Researcher: The target is a chitinase from Sphingomonadaceae: MVALSNAGAFFVGVRKITGPLDSQQVDIVNRLLAAAEGWGVAWLAYGLATAWHEARLKPIEEWGKGKGRPYGKVDETGKAPYGRGLVQLTWAANYQRADDELKLKGKLAKDYALALDPDIAVKILVRGMAKGWFTGKSLATYLGAGLGTDEEFRDCRRIINGSDRAELVAGYALKFQNALVAGGWK

The starting minibinder is: SLERILRDFEQAMGNILNQFIQRFEKLIEEGGSPEEKAKLVKRYLKFMIRLFKWFLESVEEEEEEEKKQ

Backbone model:
């Protein structure tokens, strides 16, 4: 059983990272906590850090809509698979994999905007990071059962991307980890 | 630039190939049918074909932009 024992302490810690949260951001955080059943503190800390870094805890479209990038070109769906959601999901192959794994029967693969739905965005982040959908690397690749170290969190950047901004996101993860510990996440 | 276009191509192709290998190996482990295996292969081939078309178009567009300068 995994839950916060002190939600107040957790959110105090979170706001030290994010500043004030609006109701949509609080909703996303709560959805991430609920979807991360069985996750330890380190895994969830990095999930929160990723959602904060990539999307400011809102399932948004990437600014610029992929202009100049291969994933920004309109394909046979009539749409372009540019960044959307909490992980900023990109590439038709990643959208197809998410569709298959979530058993969406083509709905996401044919309409990339479905990745903006809060429930779907959260599932993509949680399941994709746990199973290595994006790069083949997963949370289990870099993190054990205990608390994560700075070096381990830096390596986790490879779950989503190469190593760009690895130090920054690791810094977020360490702070989210502290907030989760203060909130008594088990 | 052609260097950025090539870099984007390499990253995208690498992602497609890594994902294909991971999913195909899992399909083998789970005892996937020949039909399921063929469907997965065709899907990823289509992703690769589109990426090659994008690459060619991007090189042609870069060539045209350089003529304007």
């Amino acid at each position: 059983m995994v839950a916060l024992s002190n939600a107040g302490a957790f959110f105090v810690g979170v706001r030290k990272i994010t500043g004030p949260l609006d109701s949509q951001q609080v909703d996303i955080v709560n959805r991430l906590l609920a979807a991360a059943e069985g996750w330890g503190v380190a895994w969830l800390a990095y999930g929160l850090a990723t959602a904060w870094h990539e999307a400011r805890l809102k399932p948004i479209e990437e600014w610029g809509k992929g202009k100049g990038r291969p994933y920004g070109k309109v394909d046979e769906t009539g749409k372009a698979p540019y960044g959307r959601g909490l992980v900023q999901l990109t590439w038709a192959a990643n959208y197809q994999r998410a569709d298959d794994e979530l058993k969406l029967k083509g709905k996401l693969a044919k309409d990339y905007a479905l990745a903006l739905d809060p429930d779907i965005a959260v599932k993509i982040l949680v399941r994709g990071m746990a199973k290595g959908w994006f790069t083949g690397k997963s949370l289990a690749t870099y993190l054990g059962a205990g608390l994560g170290t700075d070096e381990e969190f830096r390596d986790c950047r490879r779950i989503i991307n190469g190593s760009d901004r690895a130090e920054l996101v690791a810094g977020y993860a360490l702070k989210f980890q502290n907030a989760l510990v203060a909130g008594g996440w088990k | 630039s052609l260097e950025r276009i090539l870099r984007d191509f390499e990253q995208a192709m690498g992602n497609i190939l890594n994902q294909f290998i991971q999913r195909f190996e899992k399909l083998i482990e789970e005892g996937g049918s020949p039909e399921e295996k063929a469907k997965l292969v065709k899907r990823y081939l289509k992703f690769m074909i589109r990426l090659f078309k994008w690459f060619l178009e991007s090189v042609e567009e870069e060539e045209e932009e350089e003529k304007k300068q």

Modeller: Every structure and effect here comes from a computed prediction of the interface, not from measurement.

Researcher: Is the R43N variant predicted to be the better binder?

Modeller: No, it is predicted to be comparable. Arg43, on the binder's second helix, lies against the target's Gln96 and forms a salt bridge with its Asp100. The shorter, neutral asparagine keeps neither contact, so both seem dispensable here. The starting sequence remains the working design.

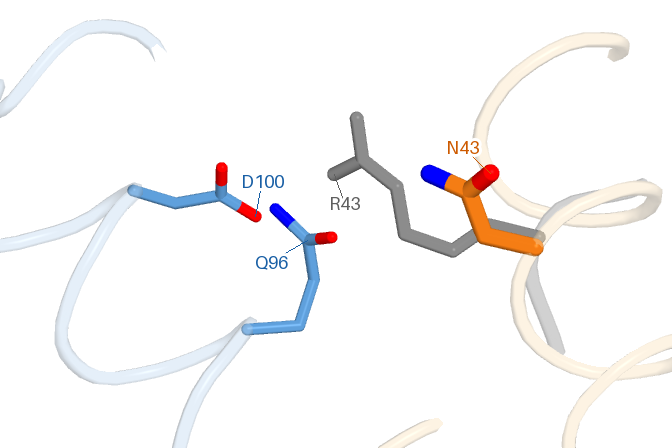
R43N beside target Gln96 and Asp100, with the old side chain gray, the new one orange and target residues blue. The close-ups each come from a single predicted structure, whose polar contacts are dashed; the text goes by what most predictions agree on, which may be fewer bonds.

Researcher: Does K26S improve affinity for the target?

Modeller: No, predicted affinity is steady. Lys26, on the binder's first helix, only grazes the target's Glu101, and serine finds no lasting partner. There is probably little to lose, and Lys26 stays.

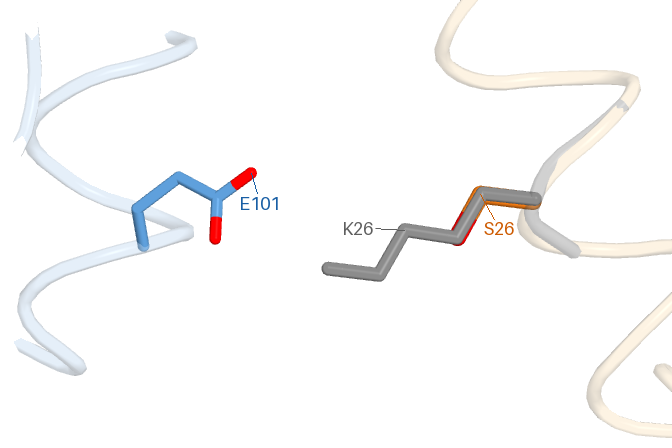
K26S with target Glu101.

Researcher: Could W54G cost the binder some of its grip?

Modeller: No, the modelled grip tightens greatly. Trp54, on the binder's second helix, rests on Pro70 in a target loop, which glycine hardly reaches. Elsewhere, the binder's Asn15, Ile16 and Phe55 gain contacts with the target's Thr135, Ala93 and Pro70 respectively, while binder Asp8 leaves Pro70. The bulky ring may have kept both helices from settling against the target. W54G enters the working design.

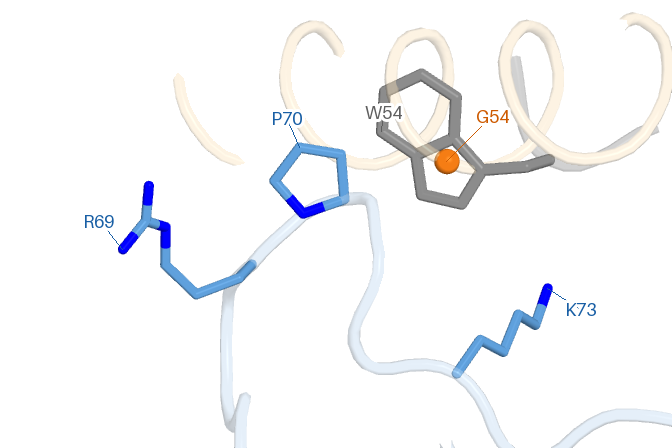
W54G with target Arg69, Pro70 and Lys73.

Researcher: Suppose L51Q is present. Does this become a poorer binder?

Modeller: Yes, a far poorer one in the prediction. Leu51, on the binder's second helix, sits against the target's Trp91. With glutamine the binder cannot be placed reliably, so there are no new contacts to read. A polar amide plausibly suits that aromatic surface less well than leucine's hydrocarbon. Leu51 stays.

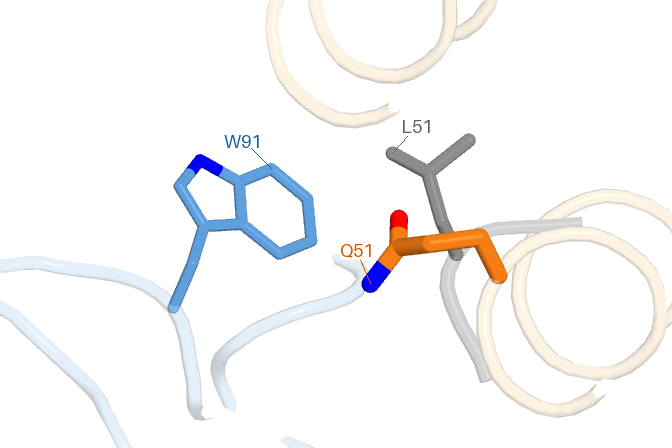
L51Q with target Trp91.

Researcher: Relative to the working design, is N18G expected to raise or lower binding?

Modeller: Lower it, most likely, and by a lot. Asn18, on the binder's first helix, hydrogen-bonds to the backbone of the target's Thr135, whereas glycine holds no contact. Binder Phe55 also leaves target Pro70 and Trp91, though other contacts form. The lost bond and a more flexible helix could both contribute, and Asn18 is kept.

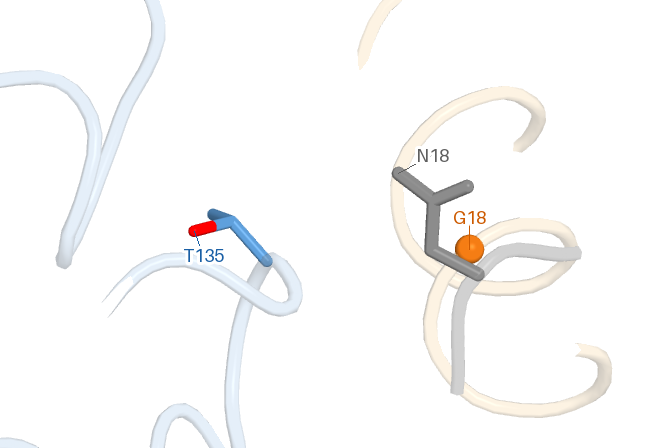
N18G with target Thr135.

Researcher: If the binder carries E61Q, does its binding get stronger?

Modeller: No, computed binding stays about the same. Glu61, on the binder's second helix, just brushes the target's Gly68, and glutamine does likewise. The charge seems to matter little in this design, which keeps Glu61.

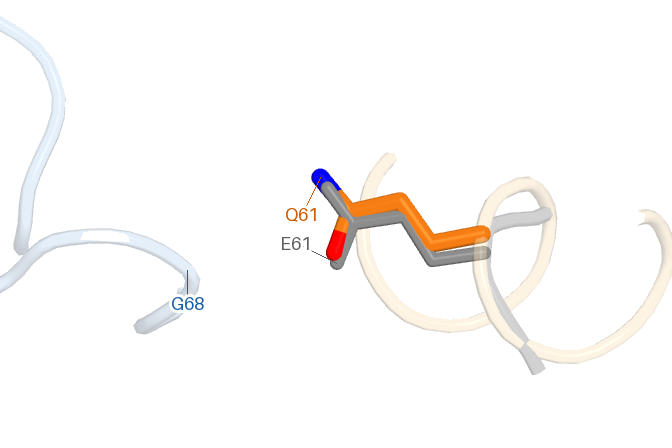
E61Q with target Gly68.

Researcher: Is the R23G variant predicted to bind better?

Modeller: No, it is predicted to be much worse. Arg23, on the binder's first helix, forms a salt bridge with the target's Asp100 and lies against its Arg97, despite their like charges. Glycine loses these contacts, and binder Ile16 and Gln19 lose their packing on target Ala93 and Arg97. Glycine may loosen the helix, but the contacts alone do not establish the cause. The substitution is dropped.

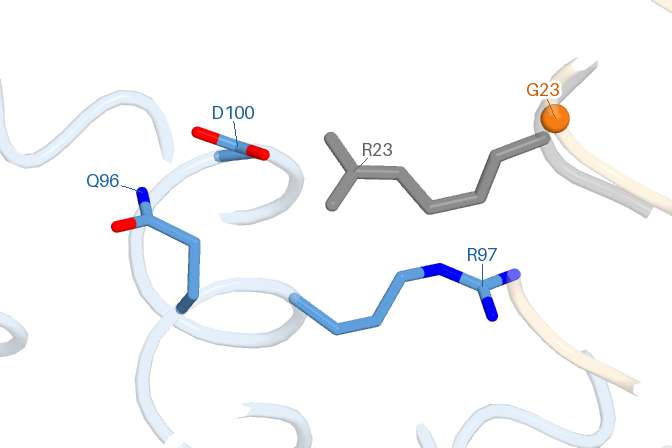
R23G with target Gln96, Arg97 and Asp100.

Researcher: Can you tell me whether Q11L improves affinity?

Modeller: Predicted affinity holds level. Gln11, on the binder's first helix, skims the target's Asn161 and Gly162. Leucine fits more closely against Gly162, but a glycine offers little nonpolar surface to bury, which may be why nothing is gained. Gln11 remains.

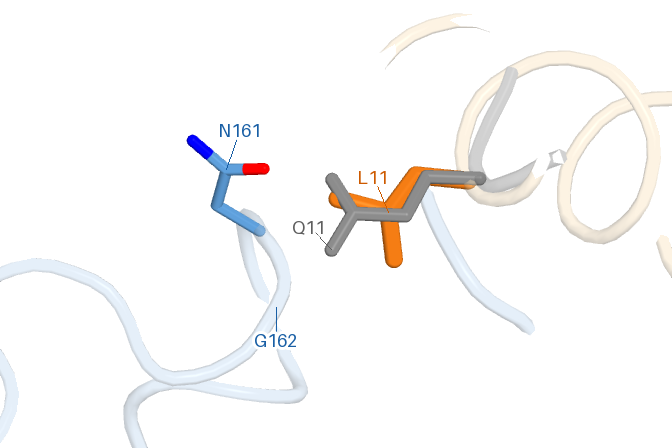
Q11L with target Asn161 and Gly162.

Researcher: Could R23Q loosen the binder's grip?

Modeller: Yes, the predicted grip loosens sharply. Glutamine gives up the salt bridge to the target's Asp100 and only brushes its Arg97. Binder Asp8 gains contacts with target Pro70 and Trp91 as binder Phe55 loses them, suggesting a shift in seating. Removing the repulsion with Arg97 is apparently not enough to help, and the working design is unchanged.

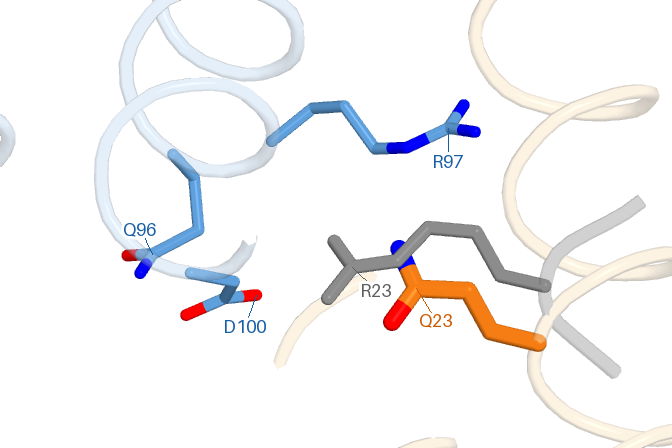
R23Q with target Gln96, Arg97 and Asp100.

Researcher: Suppose the binder has Q19M. Is it a poorer binder?

Modeller: Yes, it is expected to be much poorer. Gln19, on the binder's first helix, hydrogen-bonds to Asn94 and leans on Arg97, both in a target helix. The methionine variant yields no dependable bound arrangement. Methionine is similar in size but lacks the amide, so the hydrogen bond is a likely reason. Gln19 stays.

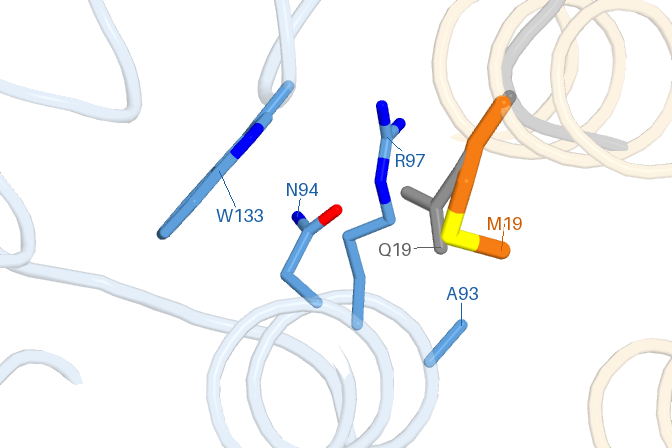
Q19M with target Ala93, Asn94, Arg97 and Trp133.

Researcher: Against the working design, should R23S raise or lower binding?

Modeller: Lower it considerably, by the prediction. Serine keeps none of arginine's contacts with the target's Arg97 and Asp100. Binder Asn15 trades target Thr135 for a bond to the Phe134 backbone, and binder Ile16 leaves target Ala93. Serine's weak helix preference might contribute, though that hardly explains the result with glutamine. R23S is set aside.

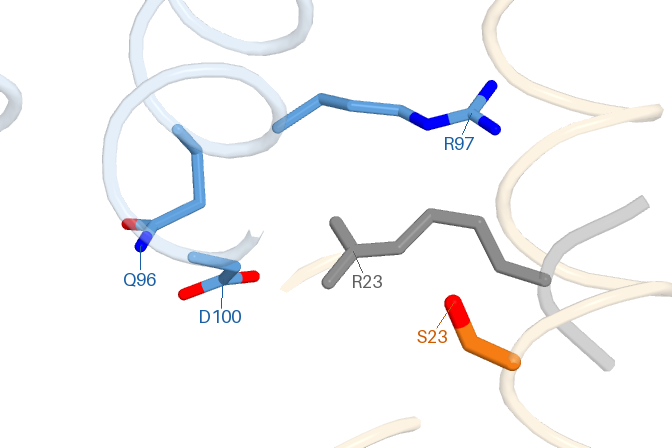
R23S with target Gln96, Arg97 and Asp100.

Researcher: With Q22Y, does binding get stronger?

Modeller: No, modelled binding weakens greatly. Gln22, on the binder's first helix, hydrogen-bonds to the target's Arg97. With tyrosine the binder's placement becomes uncertain, so I can only infer that a large, rigid ring fits poorly where a flexible amide meets the arginine. Gln22 is retained.

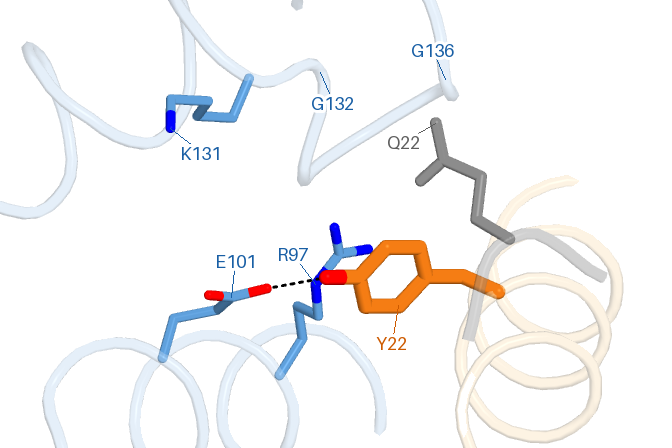
Q22Y with target Arg97, Glu101, Lys131, Gly132 and Gly136.

Researcher: Is the A12G variant predicted to be the better binder?

Modeller: Yes, it is predicted to be better. Ala12, on the binder's first helix, presses on the target's Trp91, which glycine only grazes. Binder Arg4 now meets target Arg69, and binder Ile5 and Asp8 meet target Pro70. Meanwhile binder Asn15 leaves target Thr135, and binder Phe55 leaves Pro70 and Trp91. Losing the methyl group may let the start of the helix lean closer to the target loop. A12G joins W54G in the working design.

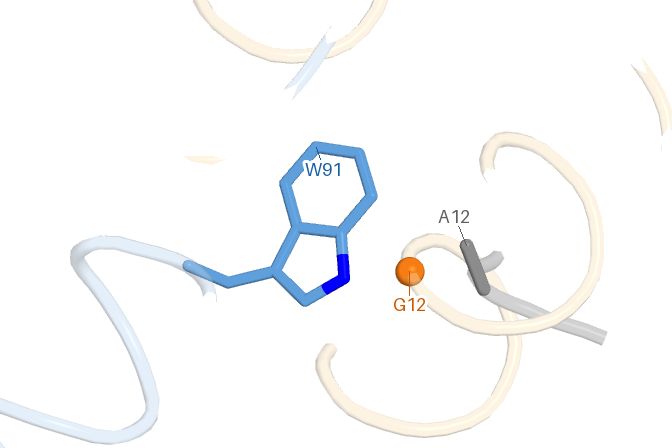
A12G with target Trp91.

Researcher: Does R50I improve the binder's affinity?

Modeller: No, computed affinity is about the same. Arg50, on the binder's second helix, forms salt bridges with the target's Asp75 and Glu76 and touches its Ala92. Isoleucine keeps just a faint contact with Ala92. Surface salt bridges often give little net benefit because water competes for the charges, which may apply here. Arg50 stays.

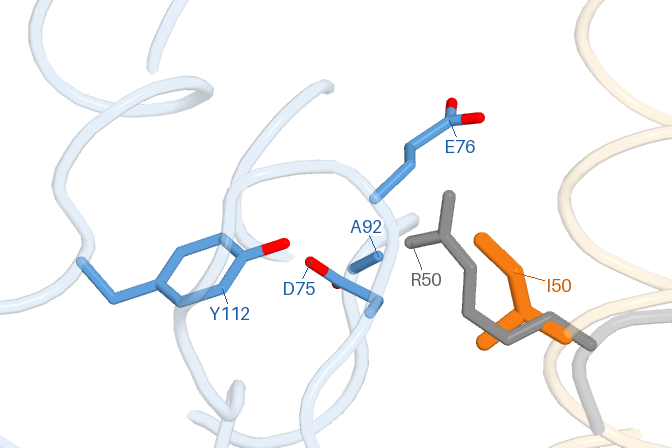
R50I with target Asp75, Glu76, Ala92 and Tyr112.

Researcher: Could S58A cost some grip on the target?

Modeller: No, the predicted grip stays much as before. Ser58, on the binder's second helix, rests on the target's Pro70 and hydrogen-bonds to its Lys73. Alanine keeps the packing but lacks the hydroxyl for the bond. New contacts from binder Gln11 to target Trp91 and binder Glu57 to Lys73 may compensate. Ser58 is kept.

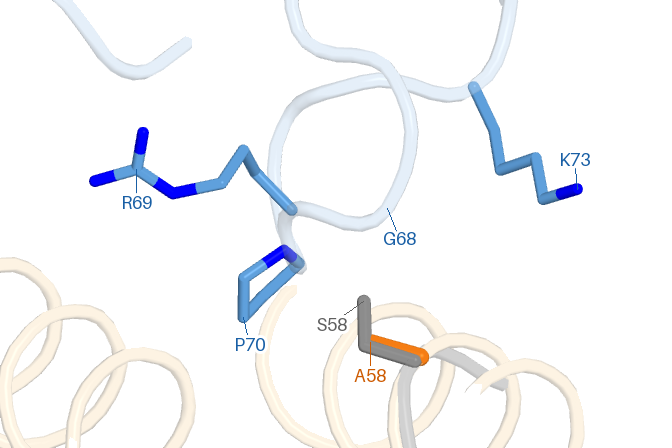
S58A with target Gly68, Arg69, Pro70 and Lys73.

Researcher: Suppose G54I is added. Does the binder become poorer?

Modeller: Yes, it is predicted to be poorer. Isoleucine lies against the target's Pro70 and Lys73, which glycine scarcely reaches, but binder Ile5, Asp8 and Arg50 lose contact with target Pro70, Tyr71 and Ala92 respectively. As with tryptophan, bulk here seems to buy local contact at the expense of the wider fit. Gly54 stays.

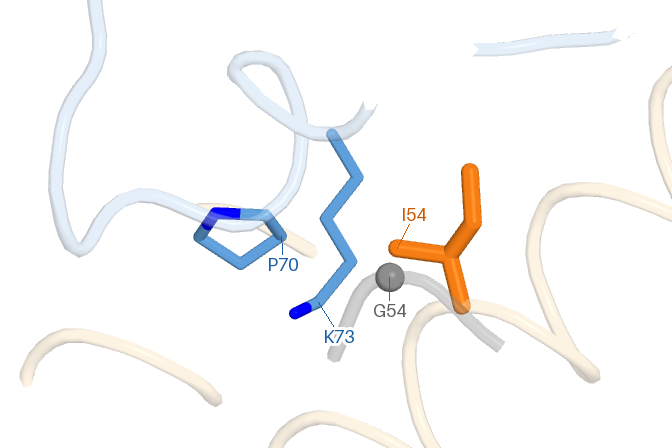
G54I with target Pro70 and Lys73.

Researcher: Relative to the working design, is R23L expected to raise or lower binding?

Modeller: Raise it, most likely, and R23L is carried forward. Leucine makes no lasting target contact, so both the salt bridge to the target's Asp100 and the repulsion with its Arg97 disappear. Binder Asn18 also loses its bond to target Thr135. Leucine may relieve the charge clash while supporting the helix better than glycine, serine or glutamine. But glutamine is a fair helix former, and those variants lack A12G, so the explanation is tentative and the contacts do not settle it.

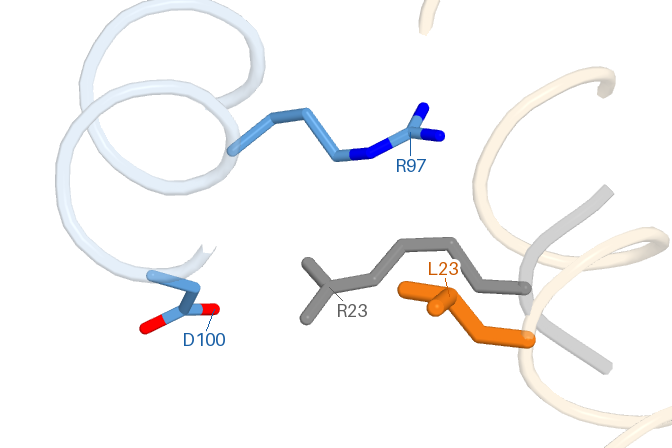
R23L with target Arg97 and Asp100.

Researcher: Which design comes out best overall?

Modeller: The one with A12G/R23L/W54G, which has a confidently modelled interface and is predicted to bind far better than the start. Its sequence is: SLERILRDFEQGMGNILNQFIQLFEKLIEEGGSPEEKAKLVKRYLKFMIRLFKGFLESVEEEEEEEKKQ

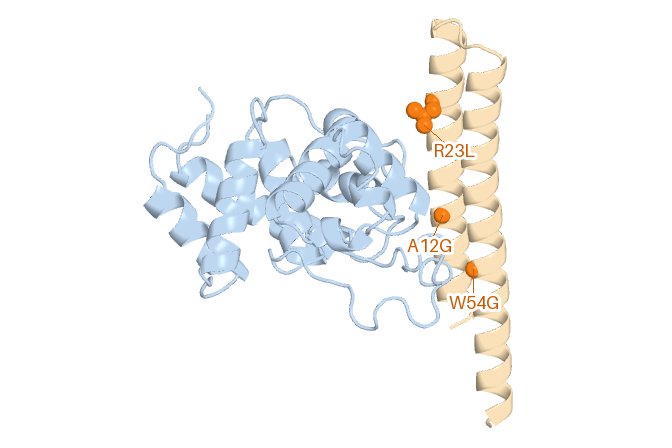
The final complex, with the target pale blue, the binder pale orange and the A12G/R23L/W54G positions as orange spheres.

Researcher: What does this target want from a binder?

Modeller: The predictions favor amides at binder positions 19 and 22, bonding to the target's Asn94 and Arg97, and a nonpolar leucine at 51 against its Trp91. They also prefer asparagine to glycine at 18, although its hydrogen bond is absent from the final design. Binder Phe47 covers target Ala92, Ala93 and Gln96, binder Asn15 bonds to target Asn94 and Phe134, and binder Ile5 and Asp8 meet the target's Pro70 loop, but no variant tests these positions.

Glycine is favored at binder positions 12 and 54, apparently to leave room for the target's Trp91 and Pro70. At 23, leucine is favored, at least alongside Gly12. The individual substitutions at 11, 26, 43, 50, 58 and 61 make little predicted difference, even where they remove salt bridges.

The predictions argue against bulk at binder position 54, glutamine at 51, methionine at 19, tyrosine at 22, glycine at 18, and glycine, serine or glutamine at 23.